Substitutions in a minibinder against a Chloroflexota cupin domain protein

The target was a cupin domain protein from Chloroflexota.

Target sequence: MKGRLTEMSYFYDLKEIKRKQLAPGVTTKLIWGDKIMISVIEMEPYSIVPVHSHVHEQAGLCVQGEMDFTIGGQTKRIGVNQGWMIPGGVEHSVQNLDGWSLALDLFSPPREEYKKLVVEYFDEFLRPGK

Starting binder sequence: MDYVEVPLREEIALKIKERLEKRGVELEVLKPVSPGFVRVRLSSLPGSGKEYNNEELMKILNELNKKVREESR

Predicted complex (target, then binder):
């Protein structure tokens, strides 16, 4: 298995994972195996993920901050410890509020297009307010 | 041709529309999606001489959304 954590380890540390840009003000760190991809999402204040859909089933959890999450035409304010389960093919979008948000997304199967994201860098931590 | 769609608070959509048009971006309100929210479509404004791709549309939207939201706090 390649492009994943299968090189001699079952464990990962986010500080050792490259950050990739998904959209203006929206970045991710990706970890994947054969059937599951984890995407650790960081959103700047007021950033937006536009309406889209994909065949991959998506689950997630808000870890920090709050956002307006729209799924299948229904919008809900999502904060810490609240989450989502999005069937494949269902349209969704996200509008972050006035703070930094951190979310954990899971995809099955892994999203191949995410592996090809070009803007990459290492950094240490979520950057509140800077 | 290229467009993005987002849900916006109705009041934000009204405040941002004219600013988008000055940047050569058309905002079309498509339908309500929940109380106080409308789904809008952004695309290049016909006759403006601008042809934006999705990334450019989202950058303009993010910039103006931030300004309007900060002005409205």
């Amino acid at each position: 298995m390649k492009g994943r954590l299968t090189e001699m380890s079952y464990f990962y540390d986010l500080k050792e994972i490259k950050r990739k840009q998904l959209a203006p003000g929206v970045t991710t760190k990706l970890i994947w195996g054969d059937k599951i991809m984890i995407s650790v999402i960081e959103m700047e204040p007021y950033s937006i993920v536009p309406v889209h859909s994909h065949v991959h089933e998506q689950a997630g959890l808000c870890v920090q901050g709050e956002m307006d999450f729209t799924i299948g035409g229904q919008t809900k304010r999502i904060g810490v410890n609240q989450g989502w389960m999005i069937p494949g093919g269902v349209e969704h979008s996200v509008q972050n509020l006035d703070g930094w948000s951190l979310a954990l997304d899971l995809f099955s199967p892994p999203r191949e297009e995410y592996k090809k994201l070009v803007v990459e860098y290492f950094d240490e931590f979520l950057r509140p307010g800077k | 041709m290229d467009y993005v769609e987002v849900p916006l608070r109705e009041e934000i959509a009204l405040k941002i529309k004219e600013r988008l048009e000055k940047r050569g971006v058309e905002l079309e309100v498509l339908k309500p999606v929940s109380p106080g929210f409308v789904r809008v479509r952004l695309s290049s404004l016909p006759g403006s001489g601008k042809e934006y791709n999705n990334e450019e549309l989202m950058k303009i939207l993010n910039e103006l959304n931030k300004k309007v939201r900060e002005e409205s706090r």

All structures were predicted and all outcomes computed by comparing them; nothing was measured.

1. Valine 6, in the binder's first strand, was changed to tryptophan. The valine had rested against target Ile48 and Pro50. The variant ranked lower than the starting design, which remained the current lead. No reliable placement on the target emerged, possibly because the indole ring was too large for a site that accommodated valine.

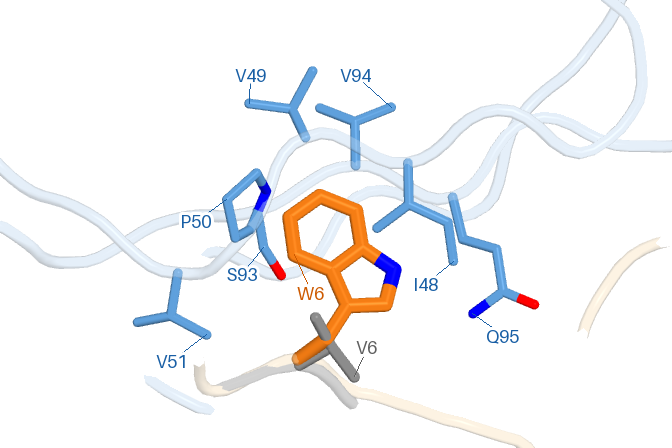
Valine 6 to tryptophan, overlaid on the earlier pose near target Ile48 and Pro50, with the old side chain gray, the new one orange and target residues blue. Dashes in these pictures mark polar contacts in a single prediction; a bond that most other predictions lack is treated as absent in the text.

2. Proline 35, a binder loop residue with no consistent target contact, was changed to asparagine. This variant outperformed the starting design by a wide margin in silico and became the current lead. Asn35 hydrogen-bonded to the backbone of target Thr75, and gaining a donor, which proline lacks, probably helped. Binder Ser34 lost one hydrogen bond to that threonine, while binder Tyr3, Val33 and Glu55 gained contacts with target Pro128, Gly73 and Phe122, respectively.

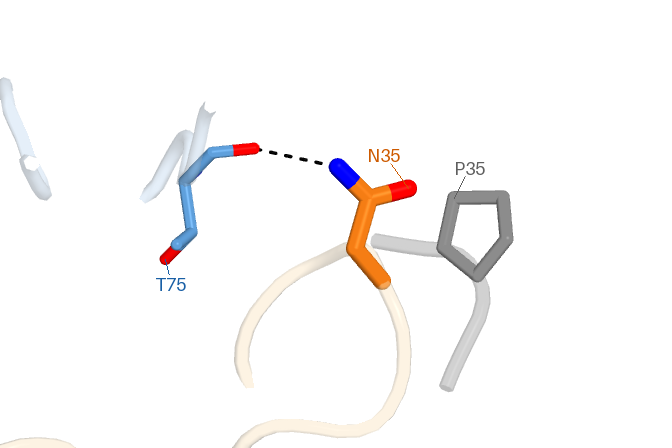
Proline 35 to asparagine, beside target Thr75.

3. In the binder's second helix, asparagine 65 was changed to tyrosine. Its amide had formed a hydrogen bond with the backbone of target Tyr46. The variant ranked far lower than the current lead, and its position on the target was uncertain. A bulky phenol probably could not reproduce the short polar link.

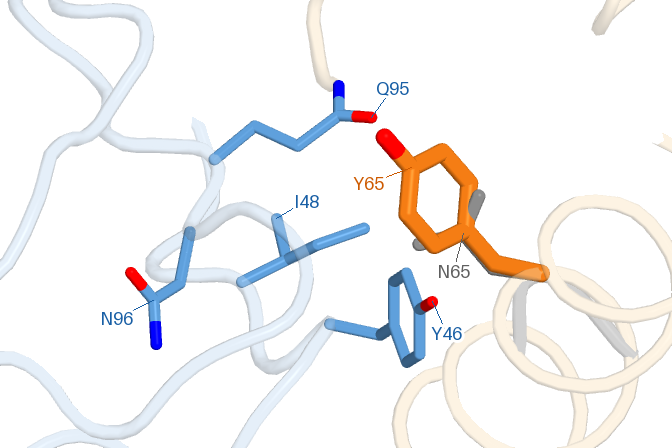
Asparagine 65 to tyrosine, overlaid on the earlier pose near target Tyr46 and Ile48.

4. Phenylalanine 37, which lay against target Asp68 and Thr75 from the binder's third strand, was changed to tryptophan. A much lower ranking followed. Trp37 kept both contacts and reached target Gln95, but the binder shifted, losing interactions that included the hydrogen bond from its Asn35. The larger ring appeared to fit only by displacing the binder.

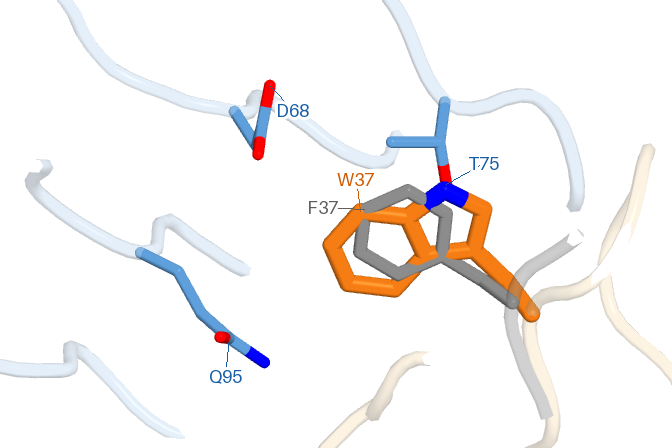
Phenylalanine 37 to tryptophan, with target Asp68, Thr75 and Gln95.

5. Valine 33, in the binder's second strand and touching target Gly73, was changed to methionine. The ranking was essentially unchanged, and the current lead was kept. Met33 touched the same glycine, suggesting that extra length offered little. A few contacts elsewhere disappeared, including the hydrogen bond from binder Ser34 to the backbone of target Thr75.

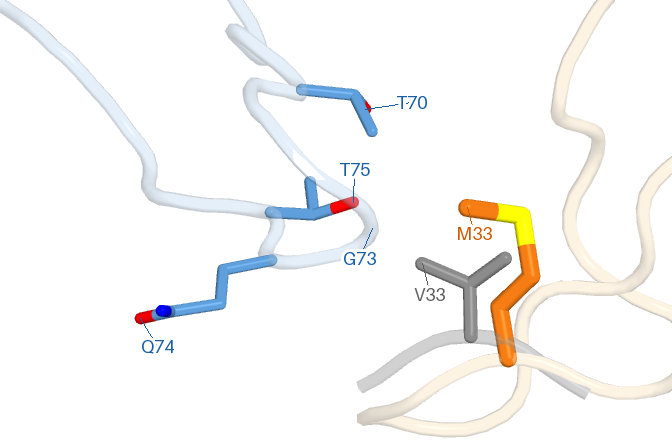
Valine 33 to methionine, near target Gly73 and Thr75.

6. Glutamate 70, late in the binder's second helix, was changed to glycine. It had leaned on target Tyr46. The variant underperformed severely in silico and had no well-defined binding mode. Glycine removed the side chain and, as a poor helix former, may also have loosened the segment facing that tyrosine.

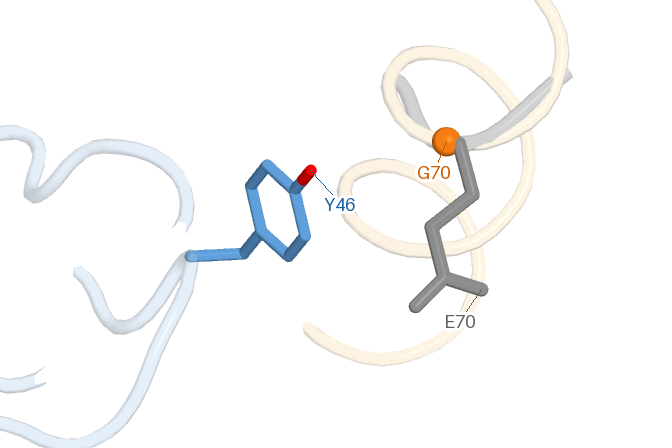
Glutamate 70 to glycine, beside target Tyr46.

7. In the binder's first strand, valine 4, which only grazed target Pro50, was changed to phenylalanine. The variant ranked about level with the current lead and was not retained. Phe4 packed against the proline, but binder Val6 lost its own contact there, so one nonpolar contact may simply have replaced another.

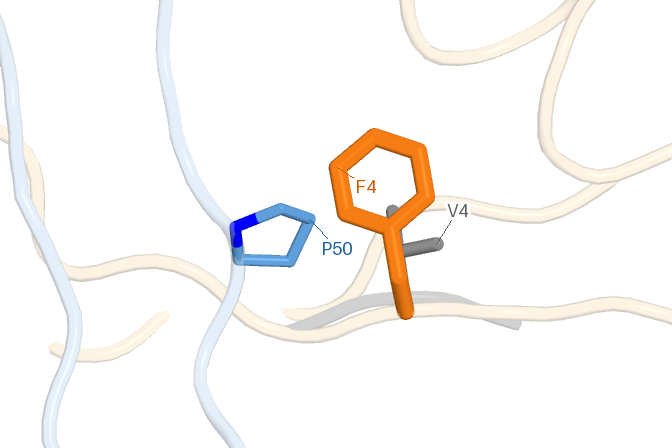
Valine 4 to phenylalanine, beside target Pro50.

8. Binder glutamate 70, the helical residue against target Tyr46, was next changed to asparagine. This made no appreciable difference to the ranking, and glutamate was kept. Asn70 scarcely reached the tyrosine. Close packing here therefore seemed dispensable, which favored helix destabilization as the explanation for the glycine result.

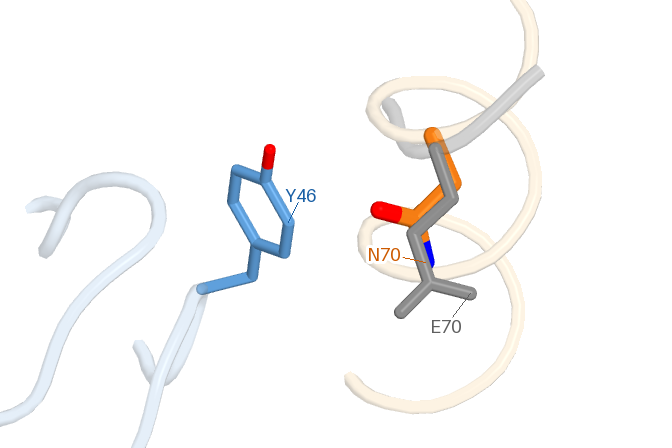
Glutamate 70 to asparagine, beside target Tyr46.

9. Three binder substitutions were combined: tyrosine 3 to glutamine and asparagine 35 to tyrosine, both in loops, and lysine 66 to phenylalanine in the second helix. Tyr3 had packed against target Pro128 and hydrogen-bonded to its backbone, Asn35 had bonded to the backbone of target Thr75, and Lys66 had touched target Tyr46. The combination ranked far lower and could not be placed reliably. Disruption at any of the three sites could have been responsible.

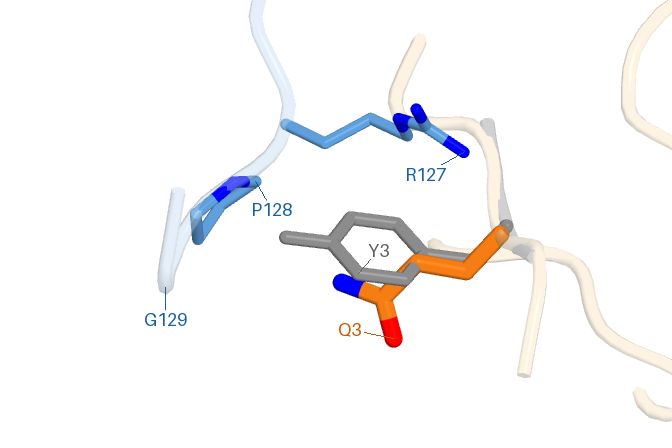
Tyrosine 3 to glutamine, overlaid on the earlier pose near target Arg127, Pro128 and Gly129.

10. Binder lysine 66, which lay against target Tyr46, was changed to valine on its own. In silico, the variant greatly underperformed the current lead, and no dependable complex was predicted. Valine is short, branches near the backbone and suits helices less well, so it may have compromised both reach and helix stability.

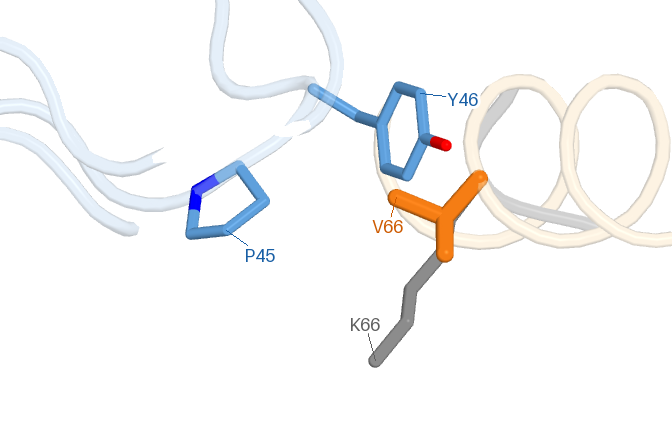
Lysine 66 to valine, overlaid on the earlier pose near target Pro45 and Tyr46.

11. Aspartate 2, in the binder's N-terminal loop, was changed to asparagine. It had formed a salt bridge with target Arg127. The variant ranked higher and became the current lead. Asn2 had no persistent partner, and binder Tyr3 and Glu55 lost their packing against target Pro128 and Phe122, respectively. The contacts did not explain the gain.

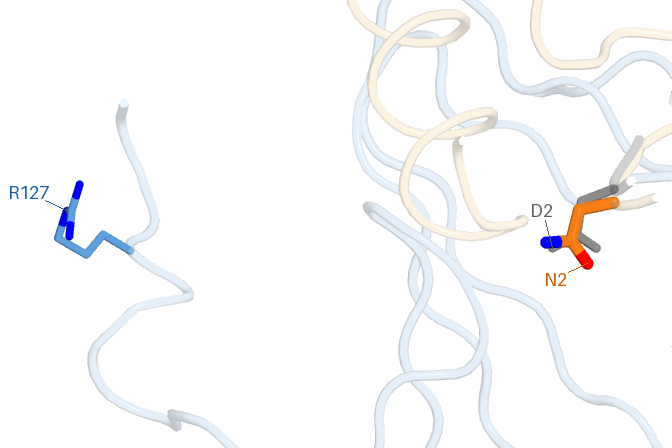
Aspartate 2 to asparagine, near target Arg127.

12. Binder phenylalanine 37, the strand residue against target Asp68 and Thr75, was changed to histidine. This variant underperformed the current lead in silico. His37 kept only the threonine contact, and binder Pro7 lost its backbone hydrogen bond to target Gln95. The smaller, more polar ring probably covered this surface less well.

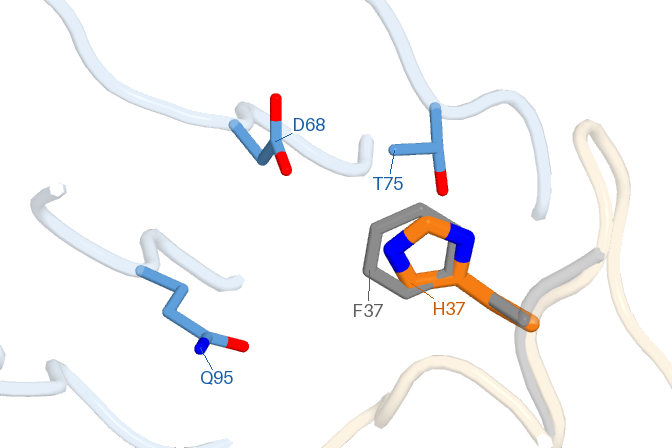
Phenylalanine 37 to histidine, with target Asp68, Thr75 and Gln95.

13. Lysine 59, which touched target Pro24 from the binder's second helix, was changed to glutamate. The charge reversal ranked lower. Glu59 still touched the proline, and binder Asn65 gained packing against target Ile48, so the contacts did not account for the decline. A less favorable electrostatic environment was one possibility.

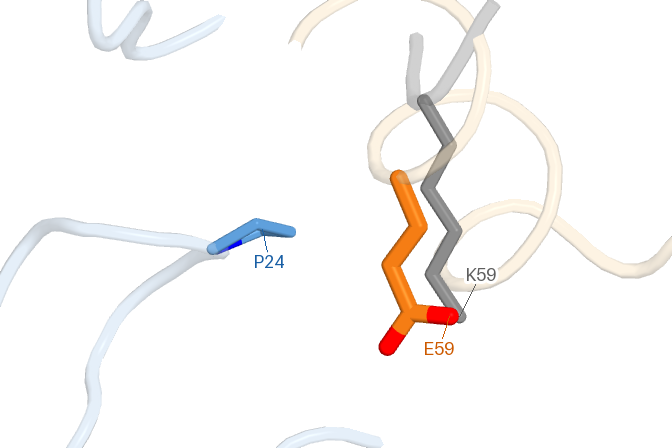
Lysine 59 to glutamate, beside target Pro24.

14. This variant combined binder phenylalanine 37 to asparagine, arginine 39 to lysine and lysine 59 to methionine. In the third strand, Phe37 had touched target Asp68 and Thr75, while Arg39 had rested on target Val51 and formed a salt bridge with target Glu91. Helical Lys59 had touched target Pro24. The ranking stayed about the same, and the set was not carried forward. Asn37 hydrogen-bonded to target Gln95, Lys39 preserved both of arginine's interactions, and Met59 only brushed the proline. The backbone hydrogen bond to target Gln95 passed from binder Pro7 to binder Arg9. New polar contacts may have offset lost packing, although the individual effects could not be separated.

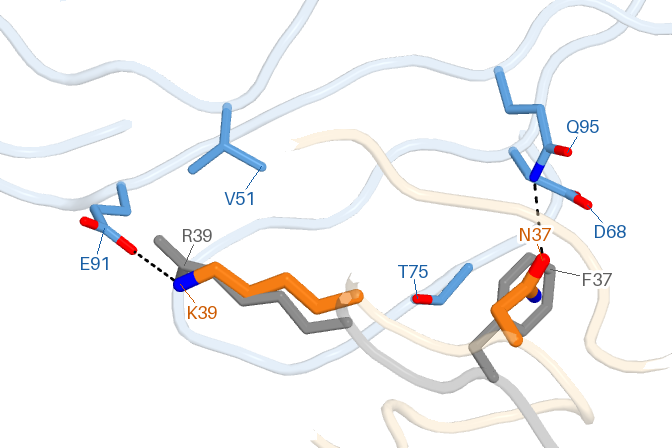
Phenylalanine 37 to asparagine and arginine 39 to lysine, with target Val51, Asp68, Thr75, Glu91 and Gln95.

15. Glutamate 5, in the binder's first strand, was changed to methionine. It had packed against target Val51, and their backbones had shared a hydrogen bond. The variant ranked much lower, with no clear placement on the target. Methionine can form the same backbone bond, which suggested that glutamate's charge or polarity helped position the strand.

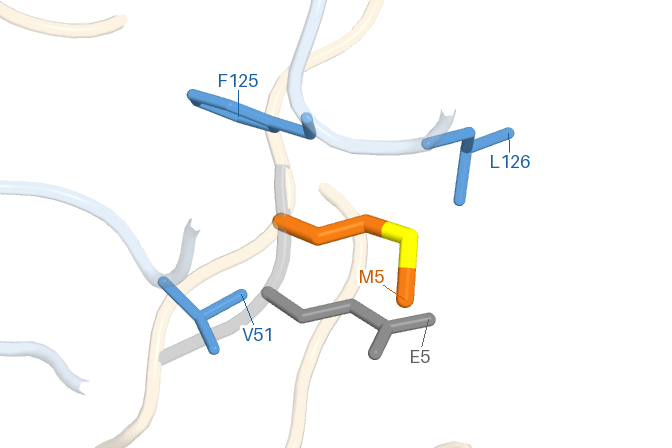
Glutamate 5 to methionine, overlaid on the earlier pose near target Val51, Phe125 and Leu126.

16. Binder arginine 39, the strand residue contacting target Val51 and Glu91, was changed to histidine. The result was a large drop in ranking. His39 still touched the valine but formed no salt bridge, and binder Pro7 lost its contacts with target Thr70 and Gln95. Because lysine had kept the bridge, the position probably needed a length and positive charge that the mostly neutral histidine lacked.

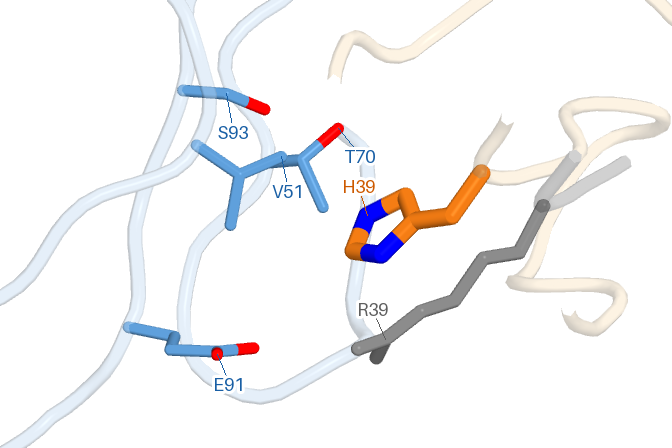
Arginine 39 to histidine, with target Val51, Thr70, Glu91 and Ser93.

17. Binder phenylalanine 37, still against target Asp68 and Thr75, was changed to leucine. The variant ranked below the current lead. Like histidine, Leu37 touched only the threonine. Binder Pro7 again lost its contacts with target Thr70 and Gln95, and binder Val33 left target Gly73. Hydrophobicity alone was apparently insufficient without the phenyl ring's size and shape.

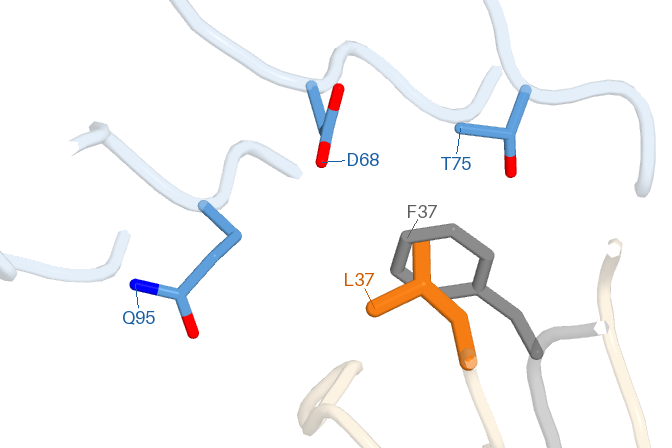
Phenylalanine 37 to leucine, with target Asp68, Thr75 and Gln95.

18. Three binder substitutions were made together: proline 7 to valine in the first strand, asparagine 53 to threonine in a loop, and asparagine 54 to proline at the start of the second helix. Pro7 had touched target Thr70 and Ser93 and hydrogen-bonded through its backbone to target Gln95; neither asparagine had a stable target contact. The variant outperformed the current lead in silico and replaced it. Val7 kept the hydrogen bond and packed against target Thr70 and Gln95, Pro54 met target Leu126, and Thr53 had no regular partner. Binder Tyr3 and Asn65 gained contacts with target Arg127 and Ile48, respectively. Valine suits strands and proline suits helix starts, so either may have helped, but neither was tested alone.

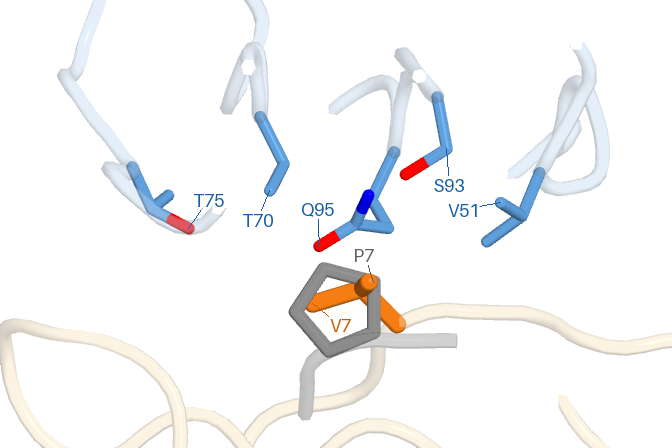
Proline 7 to valine, with target Thr70, Ser93 and Gln95.

19. Binder valine 7, now against target Thr70 and Gln95, was changed to isoleucine. The two designs ranked about equally, and valine was retained. Ile7 kept the backbone hydrogen bond and packed against target Val51 and Thr70, while binder Tyr3 and Pro54 lost contact with target Arg127 and Leu126, respectively. The site appeared to accept either branched side chain.

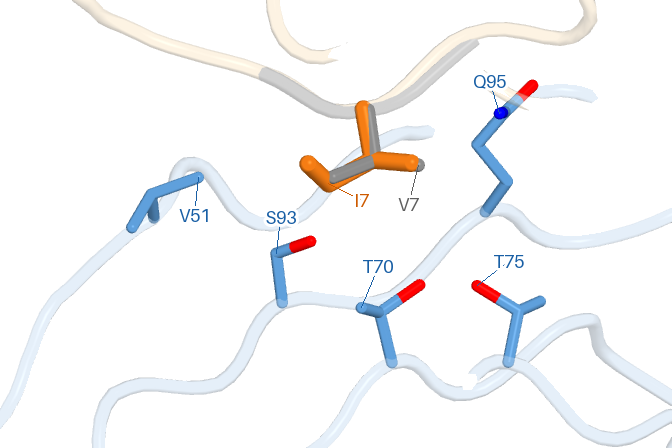
Valine 7 to isoleucine, with target Val51, Thr70 and Gln95.

The best design was variant 18, which ranked far higher than the start and had a confidently predicted interface. It carried aspartate 2 to asparagine, proline 7 to valine, proline 35 to asparagine, asparagine 53 to threonine and asparagine 54 to proline.

Final binder sequence: MNYVEVVLREEIALKIKERLEKRGVELEVLKPVSNGFVRVRLSSLPGSGKEYTPEELMKILNELNKKVREESR

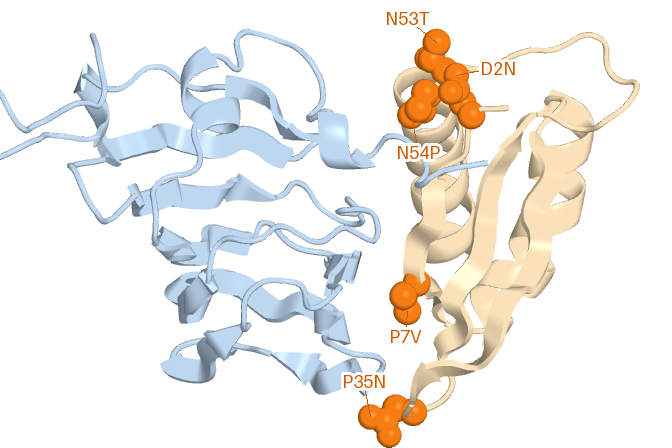
The final complex, with the target pale blue, the binder pale orange and side chains that differ from the start as orange spheres.

Overall, the predictions favored a binder that engaged this target through both its strands and its second helix. In the first strand, they favored Glu5 against target Val51, compact Val6 against target Ile48 and Pro50, and valine or isoleucine at position 7 against target Thr70. Further along, they favored Asn35 hydrogen-bonding to the backbone of target Thr75, a phenyl ring at 37 across target Asp68 and Thr75, and a long, positive side chain at 39 for target Glu91. Asparagine at 37 was tolerated, but was tested only in combination.

In the modelled helix, nonpolar binder Met58 and Leu61 covered target Ile48, although neither was varied, and Pro54 reached target Leu126. The predictions preferred lysine to glutamate at binder position 59, beside target Pro24. Facing target Tyr46, they preferred a small hydrogen-bonding amide at 65 and a long lysine at 66. They disfavored bulky aromatics at binder positions 6 and 65, tryptophan, histidine or leucine at 37, methionine at 5, histidine at 39, and weaker helix formers such as valine at 66 and glycine at 70. Extra contacts alone did not ensure stronger predicted binding, and neutral asparagine at binder position 2 was preferred even at the cost of a salt bridge.